Refining an antibody Fv against ATW55_06850

The target is the putative regulatory protein ATW55_06850 from Bacillota.

Target sequence: MNDRLIDLGYGSYVASSRILAIVNPESAPIKRLIQDAREQMKLIDATFGKKTRAVIMADSGHVILAAIEPEAVTARATQDPDKDVHKAQEAGN

Starting Fv, numbered sequentially along each chain: VH: QVQLQESGPGLVAPSQSLSITCTVSGFSLTKSLINWVRQPPGKGLEWLGMIEGDGDTEYNSALKSRLSISKDNSKSQVFLKMNSLHTDDTARYYCAREYDLAMDYWGQGTTLTVSS VL: DIVLTQSPASLSASVGETVTITCRASGNFGQSLAWYQQKQGKSPQLLVYYADYRADGVPSRFSGSGSGTQYSLKINSLQPEDFGSYYCQHDGEDPVTFGGGTKLEIK

A model of the two together, with the target as the first chain:
């Protein structure tokens, strides 16, 4: 599979090809989306006890909470696939 | 059974230092955000600071120079230290777990009196 | 830092009445606002998060609302156990702050 794993920090990864959107958690519509996903058991909390910095919507309908900024997720999603997998294992962030 | 329990010295003289311990059970500190909040007698709630799962901290800017929050994950304990105590620091001190930007579980609190 | 201004500071009401407590914010934080109830001598208890979601076990007579800088907690048909103090709280990118509190007393 050529799909790139994007490092979300703290041992969590997401497949780049499965990301529909990366958004800031500081808006009312996004907070409703998070709560809807929780109620449907489609919420994945990858923050590991840190404040949520980014909300990732996957094409499966899952919503993933991450403790790295949306800009960091976006940068990792748009970089060279082979490089990102190697870097994610080294950086942890 | 998520539980938090604070313990502290009760009475301390002005200018001295405070250390309060929050002992938790039913969840892991390495995956949890813990807040410290105080309440002076007859007054409202004041946020003091927090410690995140990885040990990063944030403090109330008005008190930052006197506060230190740390933890021991293996003992399930969070520590609040405050230096240069003043009588205005007399309050009930709480630790609380934060989940989803709200404090869903609180300890019973421990009272600190700062008096000569 | 976000300043939360609650009103009224105190309120007297009878069992069976409906009351509304307001919380005004100095800035917009995307509805990351919580409401807490504190009965005399007890720890605060979470009532509402995300401005309008009730916490587990909270009776439906409690409802939160609001957006932007204006938020409210409404208590329909007050019960004897509802008397106490109520606090709003913001959380998010800015440090946590609490409103000044509203004391709800029996008339």
């Amino acid at each position: 599979m050529n799909d790139r794993l994007i490092d979300l920090g703290y041992g969590s990864y997401v497949a780049s090809s499965r990301i529909l959107a990366i958004v800031n958690p500081e808006s009312a519509p996004i907070k409703r989306l998070i709560q809807d996903a929780r109620e449907q058991m489609k919420l994945i909390d990858a923050t590991f006890g840190k404040k949520t910095r980014a909300v990732i919507m996957a094409d499966s309908g899952h919503v993933i909470l991450a403790a790295i900024e949306p800009e960091a997720v976006t940068a990792r999603a748009t970089q060279d696939p082979d490089k990102d997998v190697h870097k994610a294992q080294e950086a942890g962030n | 059974q998520v539980q938090l329990q604070e313990s502290g010295p009760g009475l301390v003289a002005p200018s001295q230092s405070l250390s309060i311990t929050c002992t938790v059970s039913g969840f892991s500190l390495t995956k949890s955000l813990i807040n410290w909040v105080r309440q002076p007698p007859g007054k409202g709630l004041e946020w003091l600071g927090m410690i995140e799962g990885d040990g990063d901290t944030e403090y109330n800017s008005a008190l930052k120079s006197r506060l230190s929050i740390s933890k021991d994950n293996s003992k399930s304990q969070v520590f609040l230290k405050m230096n240069s105590l003043h009588t205005d620091d007399t309050a009930r001190y709480y630790c609380a777990r934060e989940y989803d930007l709200a404090m869903d579980y609180w300890g019973q609190g421990t009272t600190l009196t700062v008096s000569s | 830092d976000i300043v939360l201004t609650q009103s009224p500071a105190s309120l007297s009401a009878s069992v069976g009445e409906t009351v509304t407590i307001t919380c005004r914010a100095s800035g917009n934080f995307g509805q990351s606002l919580a409401w807490y109830q504190q009965k005399q001598g007890k720890s605060p208890q979470l009532l509402v998060y995300y401005a309008d979601y009730r916490a587990d076990g909270v009776p439906s007579r409690f409802s939160g609302s609001g957006s932007g800088t204006q938020y409210s907690l409404k208590i329909n048909s007050l019960q004897p156990e509802d008397f106490g103090s109520y606090y709003c709280q913001h959380d998010g990118e800015d440090p946590v702050t609490f409103g000044g509190g509203t004391k709800l007393e029996i008339k």

All structures and binding effects here come from computation, not measurement.

When VL E93R is applied, binding is predicted to strengthen. Both residues lie against target Glu26 and hydrogen bond to it through their own backbone. The arginine adds a salt bridge to target Glu69 and a hydrogen bond to the backbone of target Arg53. A positive charge probably suits these two glutamates well enough to offset the like charge of Arg53. This variant becomes the baseline.

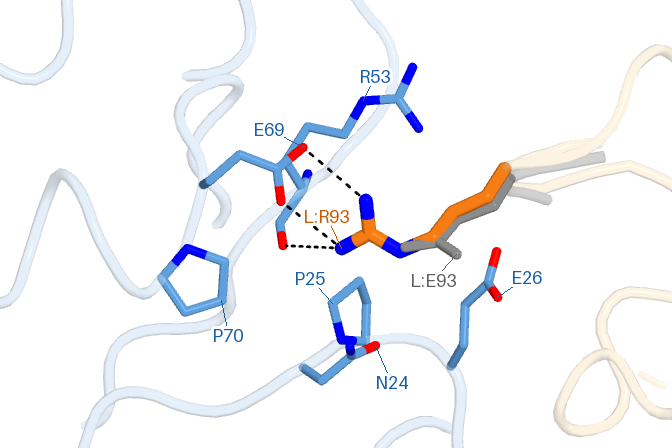
VL E93R beside target Glu26, Arg53 and Glu69, with the old side chain gray, the new one orange and target residues blue. These views use one predicted model apiece and draw its polar contacts as dashes; the text follows the consensus of the predictions, so the two can differ.

The predicted effect of VH Y99N with VL G92Y is to weaken binding sharply. In the baseline, VH Tyr99 only grazes target Arg38 and Asp45, while the backbone of VL Gly92 hydrogen bonds to target Lys51. The variant cannot be placed reliably on the target, so there are no new contacts to compare. Neither substitution is kept.

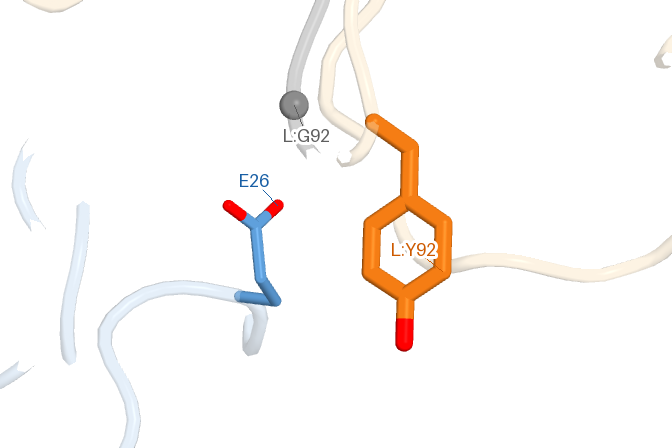
VL G92Y beside target Glu26.

The sequence containing VH E52Q and VH D100E is expected to bind far more loosely. VH Glu100 preserves the salt bridge to target Arg38. VH Gln52 still rests on target Lys50, but loses the salt bridge to it and the hydrogen bond to the backbone of target Lys51. Neutralizing that acid is the likelier cause, though the substitutions are not tested separately. The baseline stands.

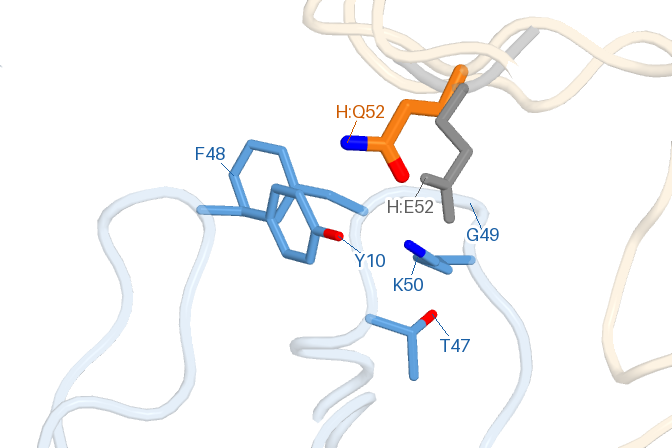
VH E52Q near target Tyr10, Gly49 and Lys50, with the old binder laid onto the new pose.

When VH Y99N is applied alone, binding should weaken greatly, and it is set aside. Again no dependable pose emerges, so this substitution could account for the earlier result with VL G92Y. The tyrosine's faint contacts with target Arg38 and Asp45 do not explain so large a loss. Asparagine may instead disturb the shape of CDR-H3.

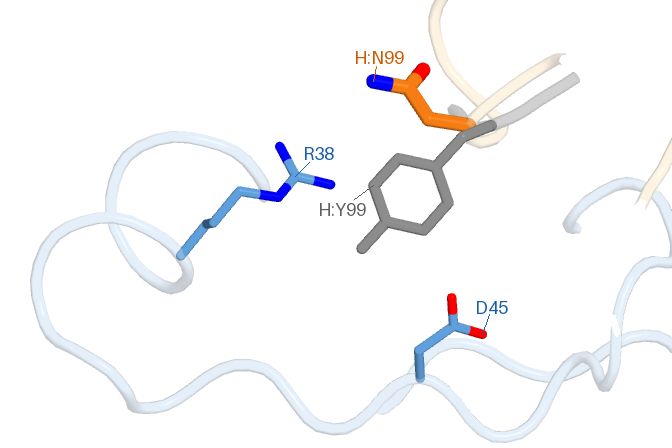
VH Y99N beside target Arg38 and Asp45.

What VH K31Y, VH G53P and VL V96T do to predicted binding is weaken it. VH Tyr31 stays against target Phe48, VH Pro53 presses on target Gly49 and Lys50, and VL position 96 remains marginal. However, both VH positions lose their backbone hydrogen bonds to target Gly49, and proline has no amide hydrogen to donate. These losses, with reduced packing on target Tyr10 and shifts around target Gln35 and Lys51, may explain the decline. The baseline is unchanged.

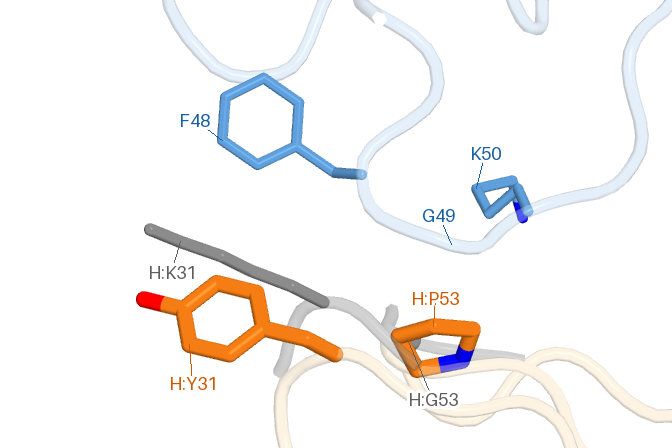
VH G53P and VH K31Y beside target Phe48, Gly49 and Lys50.

The variant carrying VH G53F and VL Y53F is modelled as binding much more loosely, with no trustworthy pose, and is dropped. In the baseline, VL Tyr53 hydrogen bonds to target Arg32 and leans on Gln35, while VH Gly53 meets target Gly49 backbone to backbone. Removing the hydroxyl could matter, as could forcing a ring into such a close approach.

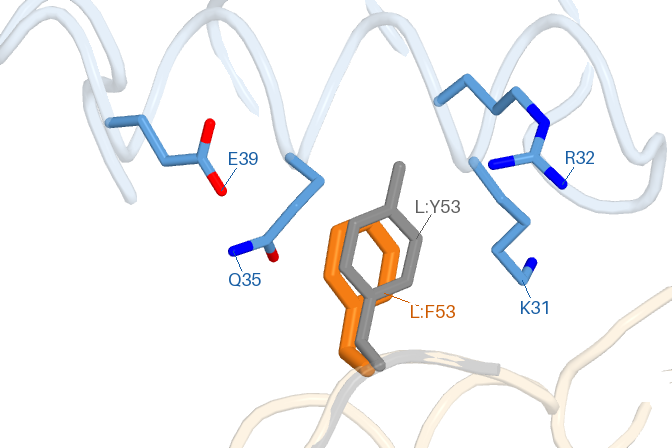
VL Y53F near target Arg32 and Gln35, with the variant laid onto the earlier design's pose.

With VH L101Y, VL Y50N and VL D52Y applied, the predicted hold on the target weakens greatly. VH Tyr101 gains packing on target Lys51 and Thr52, plus a hydrogen bond to the latter's backbone, and VL Asn50 still meets target Lys31. But VL position 52 loses its salt bridge to target Arg32, and VL Tyr49 stops packing against target Gln35. The losses along this target helix may outweigh the gains. None of the three is kept.

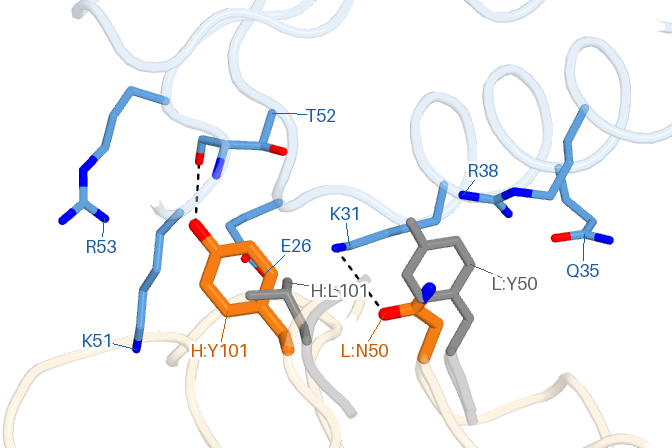
VH L101Y and VL Y50N among target Lys31, Gln35, Lys51 and Thr52.

The computed effect of VH G53K, VH D54V and VL F29V is much weaker binding, with no reliable pose. Baseline VH Asp54 hydrogen bonds to target Tyr10 and forms a salt bridge with target Lys50, and valine can do neither. VH Lys53 would also bring bulk and positive charge near that lysine. These look more damaging than replacing VL Phe29, which only brushes target Glu26. The baseline stays.

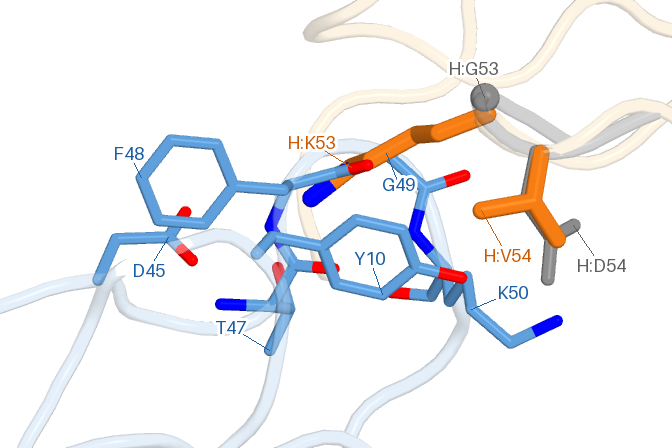
VH D54V and VH G53K near target Tyr10, Gly49 and Lys50, overlaid on the earlier design's pose.

The sequence containing VL S32D is predicted to bind about as tightly as the baseline. A hydrogen bond to target Lys31 becomes a salt bridge, and VL Arg93 makes a similar trade at target Glu26. Burying a charge costs hydration, so exchanging one polar contact for another may bring little net benefit. Serine is retained.

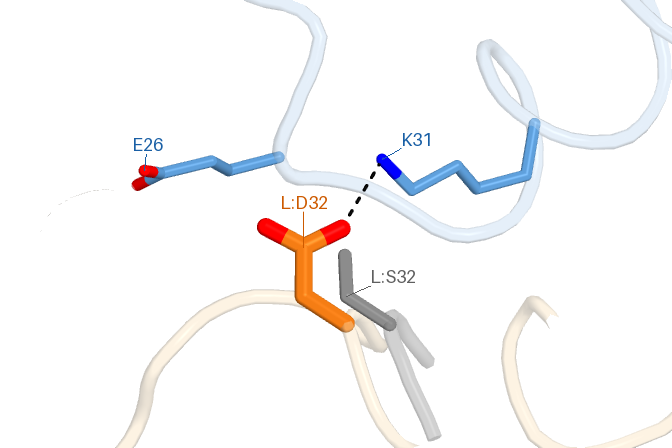
VL S32D beside target Glu26 and Lys31.

When VH D100G is applied, binding is expected to fall steeply. Glycine removes the carboxylate that pairs with target Arg38, and the Fv no longer has a well-defined placement. This single substitution suggests that the salt bridge is an anchor, although added flexibility in CDR-H3 could contribute. The aspartate stays.

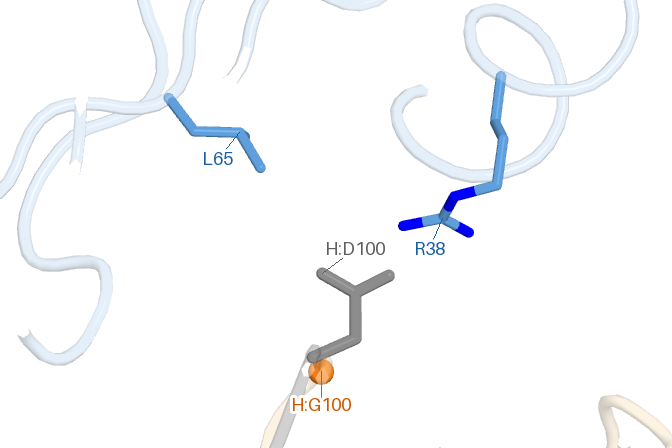
VH D100G near target Arg38 and Leu65, overlaid on the earlier design's pose.

What VH S32Y, VL Y50G and VL G92R do to modelled binding is weaken it severely. The variant removes the VL ring lying against target Lys31, and puts large side chains where VH Ser32 skirts target Gly49 and VL Gly92 hydrogen bonds to target Lys51. Lost packing and crowding are both plausible, but the pose is too uncertain to tell. All three are discarded.

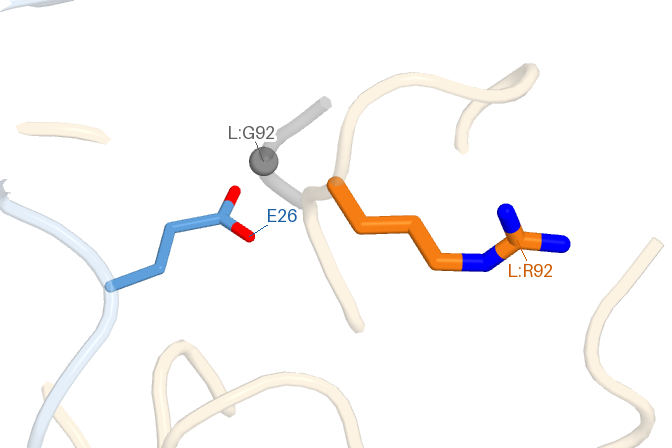
VL G92R near target Glu26, overlaid on the earlier design's pose.

The sequence containing VH K31R and VH L101F is predicted to bind more tightly. VH Arg31 keeps the contact with target Phe48, though the backbone bond to target Gly49 is absent here. Where leucine scarcely reached target Lys51, VH Phe101 packs against both Lys51 and Thr52, and the VL Gly92 backbone gains a hydrogen bond to target Arg53. The ring may fill space better, but neither substitution is isolated. Both join the baseline.

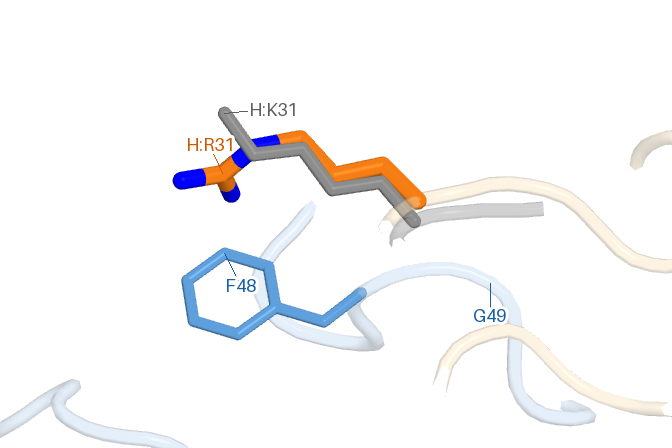
VH K31R beside target Phe48 and Gly49.

When VH T30S and VL Q31G are applied, predicted binding stays about the same. VH position 30 remains at the fringe of target Phe48. VL Gly31 gives up the glutamine's packing on target Ala28, and VL Gly92 loses its bond to target Arg53, while VH Glu98 gains a salt bridge to target Lys51. These changes may roughly cancel, and the baseline is kept.

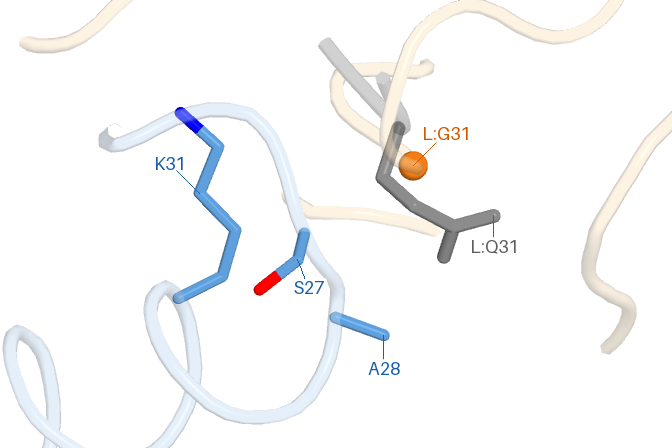
VL Q31G beside target Ser27, Ala28 and Lys31.

The expected effect of VH L33I with VH G53V is a large loss of binding, and no credible pose remains. Baseline VH Leu33 rests against target Lys51, and VH Gly53 bonds to the backbone of target Gly49. Both replacements branch right beside the backbone, which may be awkward so close to this target loop. Neither is carried forward.

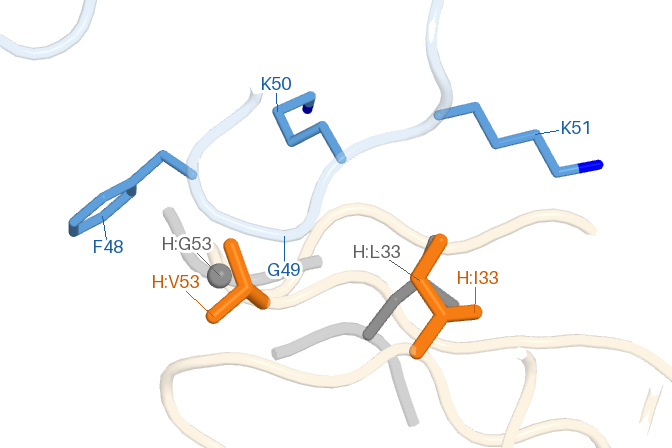
VH L33I and VH G53V beside target Gly49, Lys50 and Lys51.

The variant containing VH Y99T, VL Q31G and VL G92S is computed to bind more tightly. The new residues do little directly: VH Thr99 and VL Gly31 make no lasting target contact, and VL Ser92 only skims target Glu26 and Lys51, without glycine's bond to target Arg53. Around them, VH Glu98 pairs with target Lys51, VH Asp100 gains packing on target Leu65, and VH Phe101 moves from target Lys51 and Thr52 to Arg38.

The gain may come from CDR-H3 settling differently, though no single substitution can take the credit. Evidently VH position 99 need not be aromatic, since threonine is accepted here despite the earlier result with asparagine. All three enter the baseline.

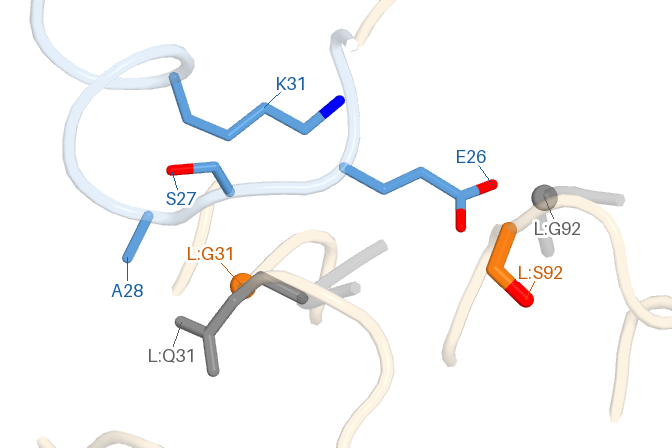
VL G92S and VL Q31G beside target Glu26, Ala28 and Lys31.

With VH D54N, VL Y49M and VL Y53H applied, binding is predicted to weaken greatly. VH Asn54 keeps the hydrogen bond to target Tyr10 but loses the salt bridge to target Lys50. VL His53 still touches target Gln35, whereas VL Met49 loses the framework tyrosine's hydrogen bond and packing there. CDR-H3 also loses its packing on target Arg38 and Leu65. Several losses probably add up, and the baseline stands.

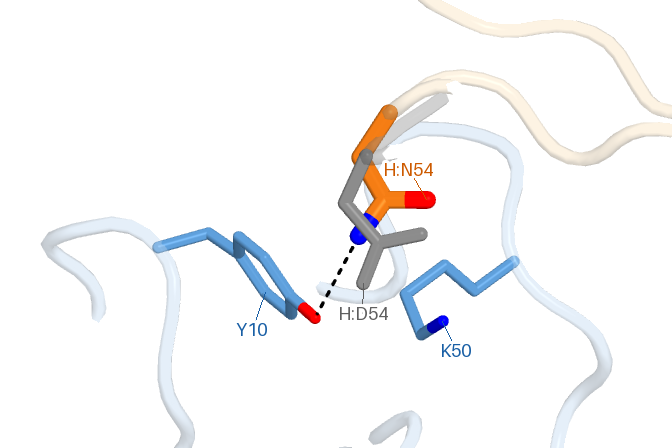
VH D54N beside target Tyr10 and Lys50.

What VL Y53W and VL S92Y do to computed binding is weaken it. VL Trp53 lies on target Gln35 as tyrosine did, and VL Tyr92 adds packing on target Pro25 and Glu26. Yet VH Arg31 loses its backbone bond to target Gly49, VH Glu98 its salt bridge to target Lys51, and VH Asp100 its contact with target Leu65. Extra bulk on VL may compromise the fit of VH. Neither substitution is kept.

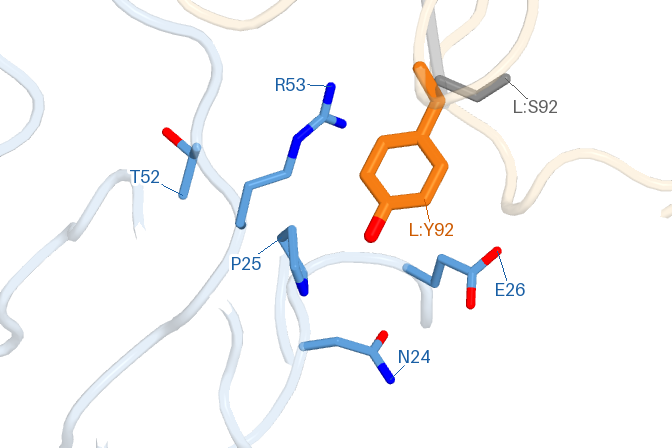
VL S92Y beside target Pro25, Glu26 and Arg53.

The sequence containing VH R31K, VH G53E and VL Y49R is expected to bind far more loosely, and cannot be positioned with confidence. Lysine at VH position 31 has already proved compatible with target Phe48, so suspicion falls on the other two. One adds a side chain at the close approach to target Gly49, and the other replaces the tyrosine holding target Gln35 with a positive charge near a basic helix. The baseline remains.

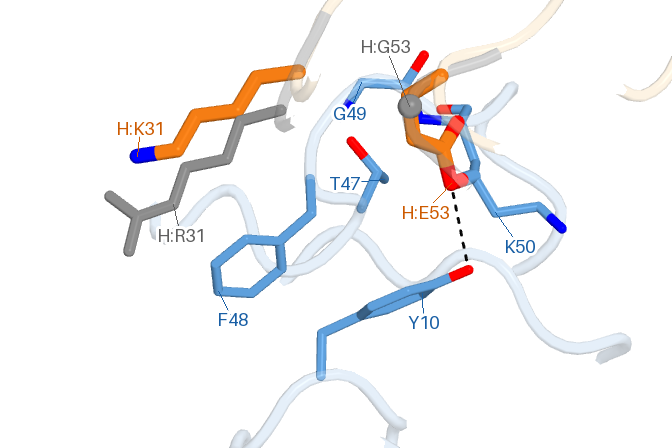
VH G53E and VH R31K beside target Phe48, Gly49 and Lys50.

The best design overall carries VH K31R, Y99T and L101F with VL Q31G, G92S and E93R. It is predicted to bind far better than the starting Fv, and its interface is modelled with confidence.

Final sequence: VH: QVQLQESGPGLVAPSQSLSITCTVSGFSLTRSLINWVRQPPGKGLEWLGMIEGDGDTEYNSALKSRLSISKDNSKSQVFLKMNSLHTDDTARYYCARETDFAMDYWGQGTTLTVSS VL: DIVLTQSPASLSASVGETVTITCRASGNFGGSLAWYQQKQGKSPQLLVYYADYRADGVPSRFSGSGSGTQYSLKINSLQPEDFGSYYCQHDSRDPVTFGGGTKLEIK

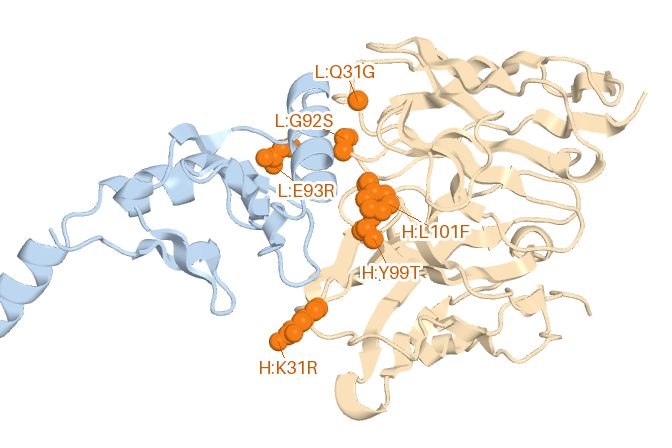
The whole final complex, with the target pale blue, the binder pale orange and side chains that differ from the start as orange spheres.

The predictions favor a binder that meets this target's basic residues with acids: VH Glu52, Asp54 and Asp56 around target Lys50, VH Glu98 and VL Asp91 at target Lys51, VH Asp100 at target Arg38, and VL Asp52 at target Arg32. The preference reverses beside target Glu26 and Glu69, where VL position 93 does better as arginine.

For packing, the favored design places VL Tyr49, Tyr50 and Tyr53 along the helix around target Gln35, VH Leu33 and Met50 against target Lys51, VH Arg31 on target Phe48, and VH Phe101 on target Arg38. Small residues appear to suit VL position 92, and glycine looks safest at VH position 53, facing target Gly49. Every variant replacing that glycine fares worse, although each also carries other substitutions.

The predictions argue against neutralizing the interface acids, stripping the VL tyrosines, or placing asparagine at VH position 99. They also caution against larger side chains that gain a local contact while established salt bridges and backbone hydrogen bonds are lost elsewhere.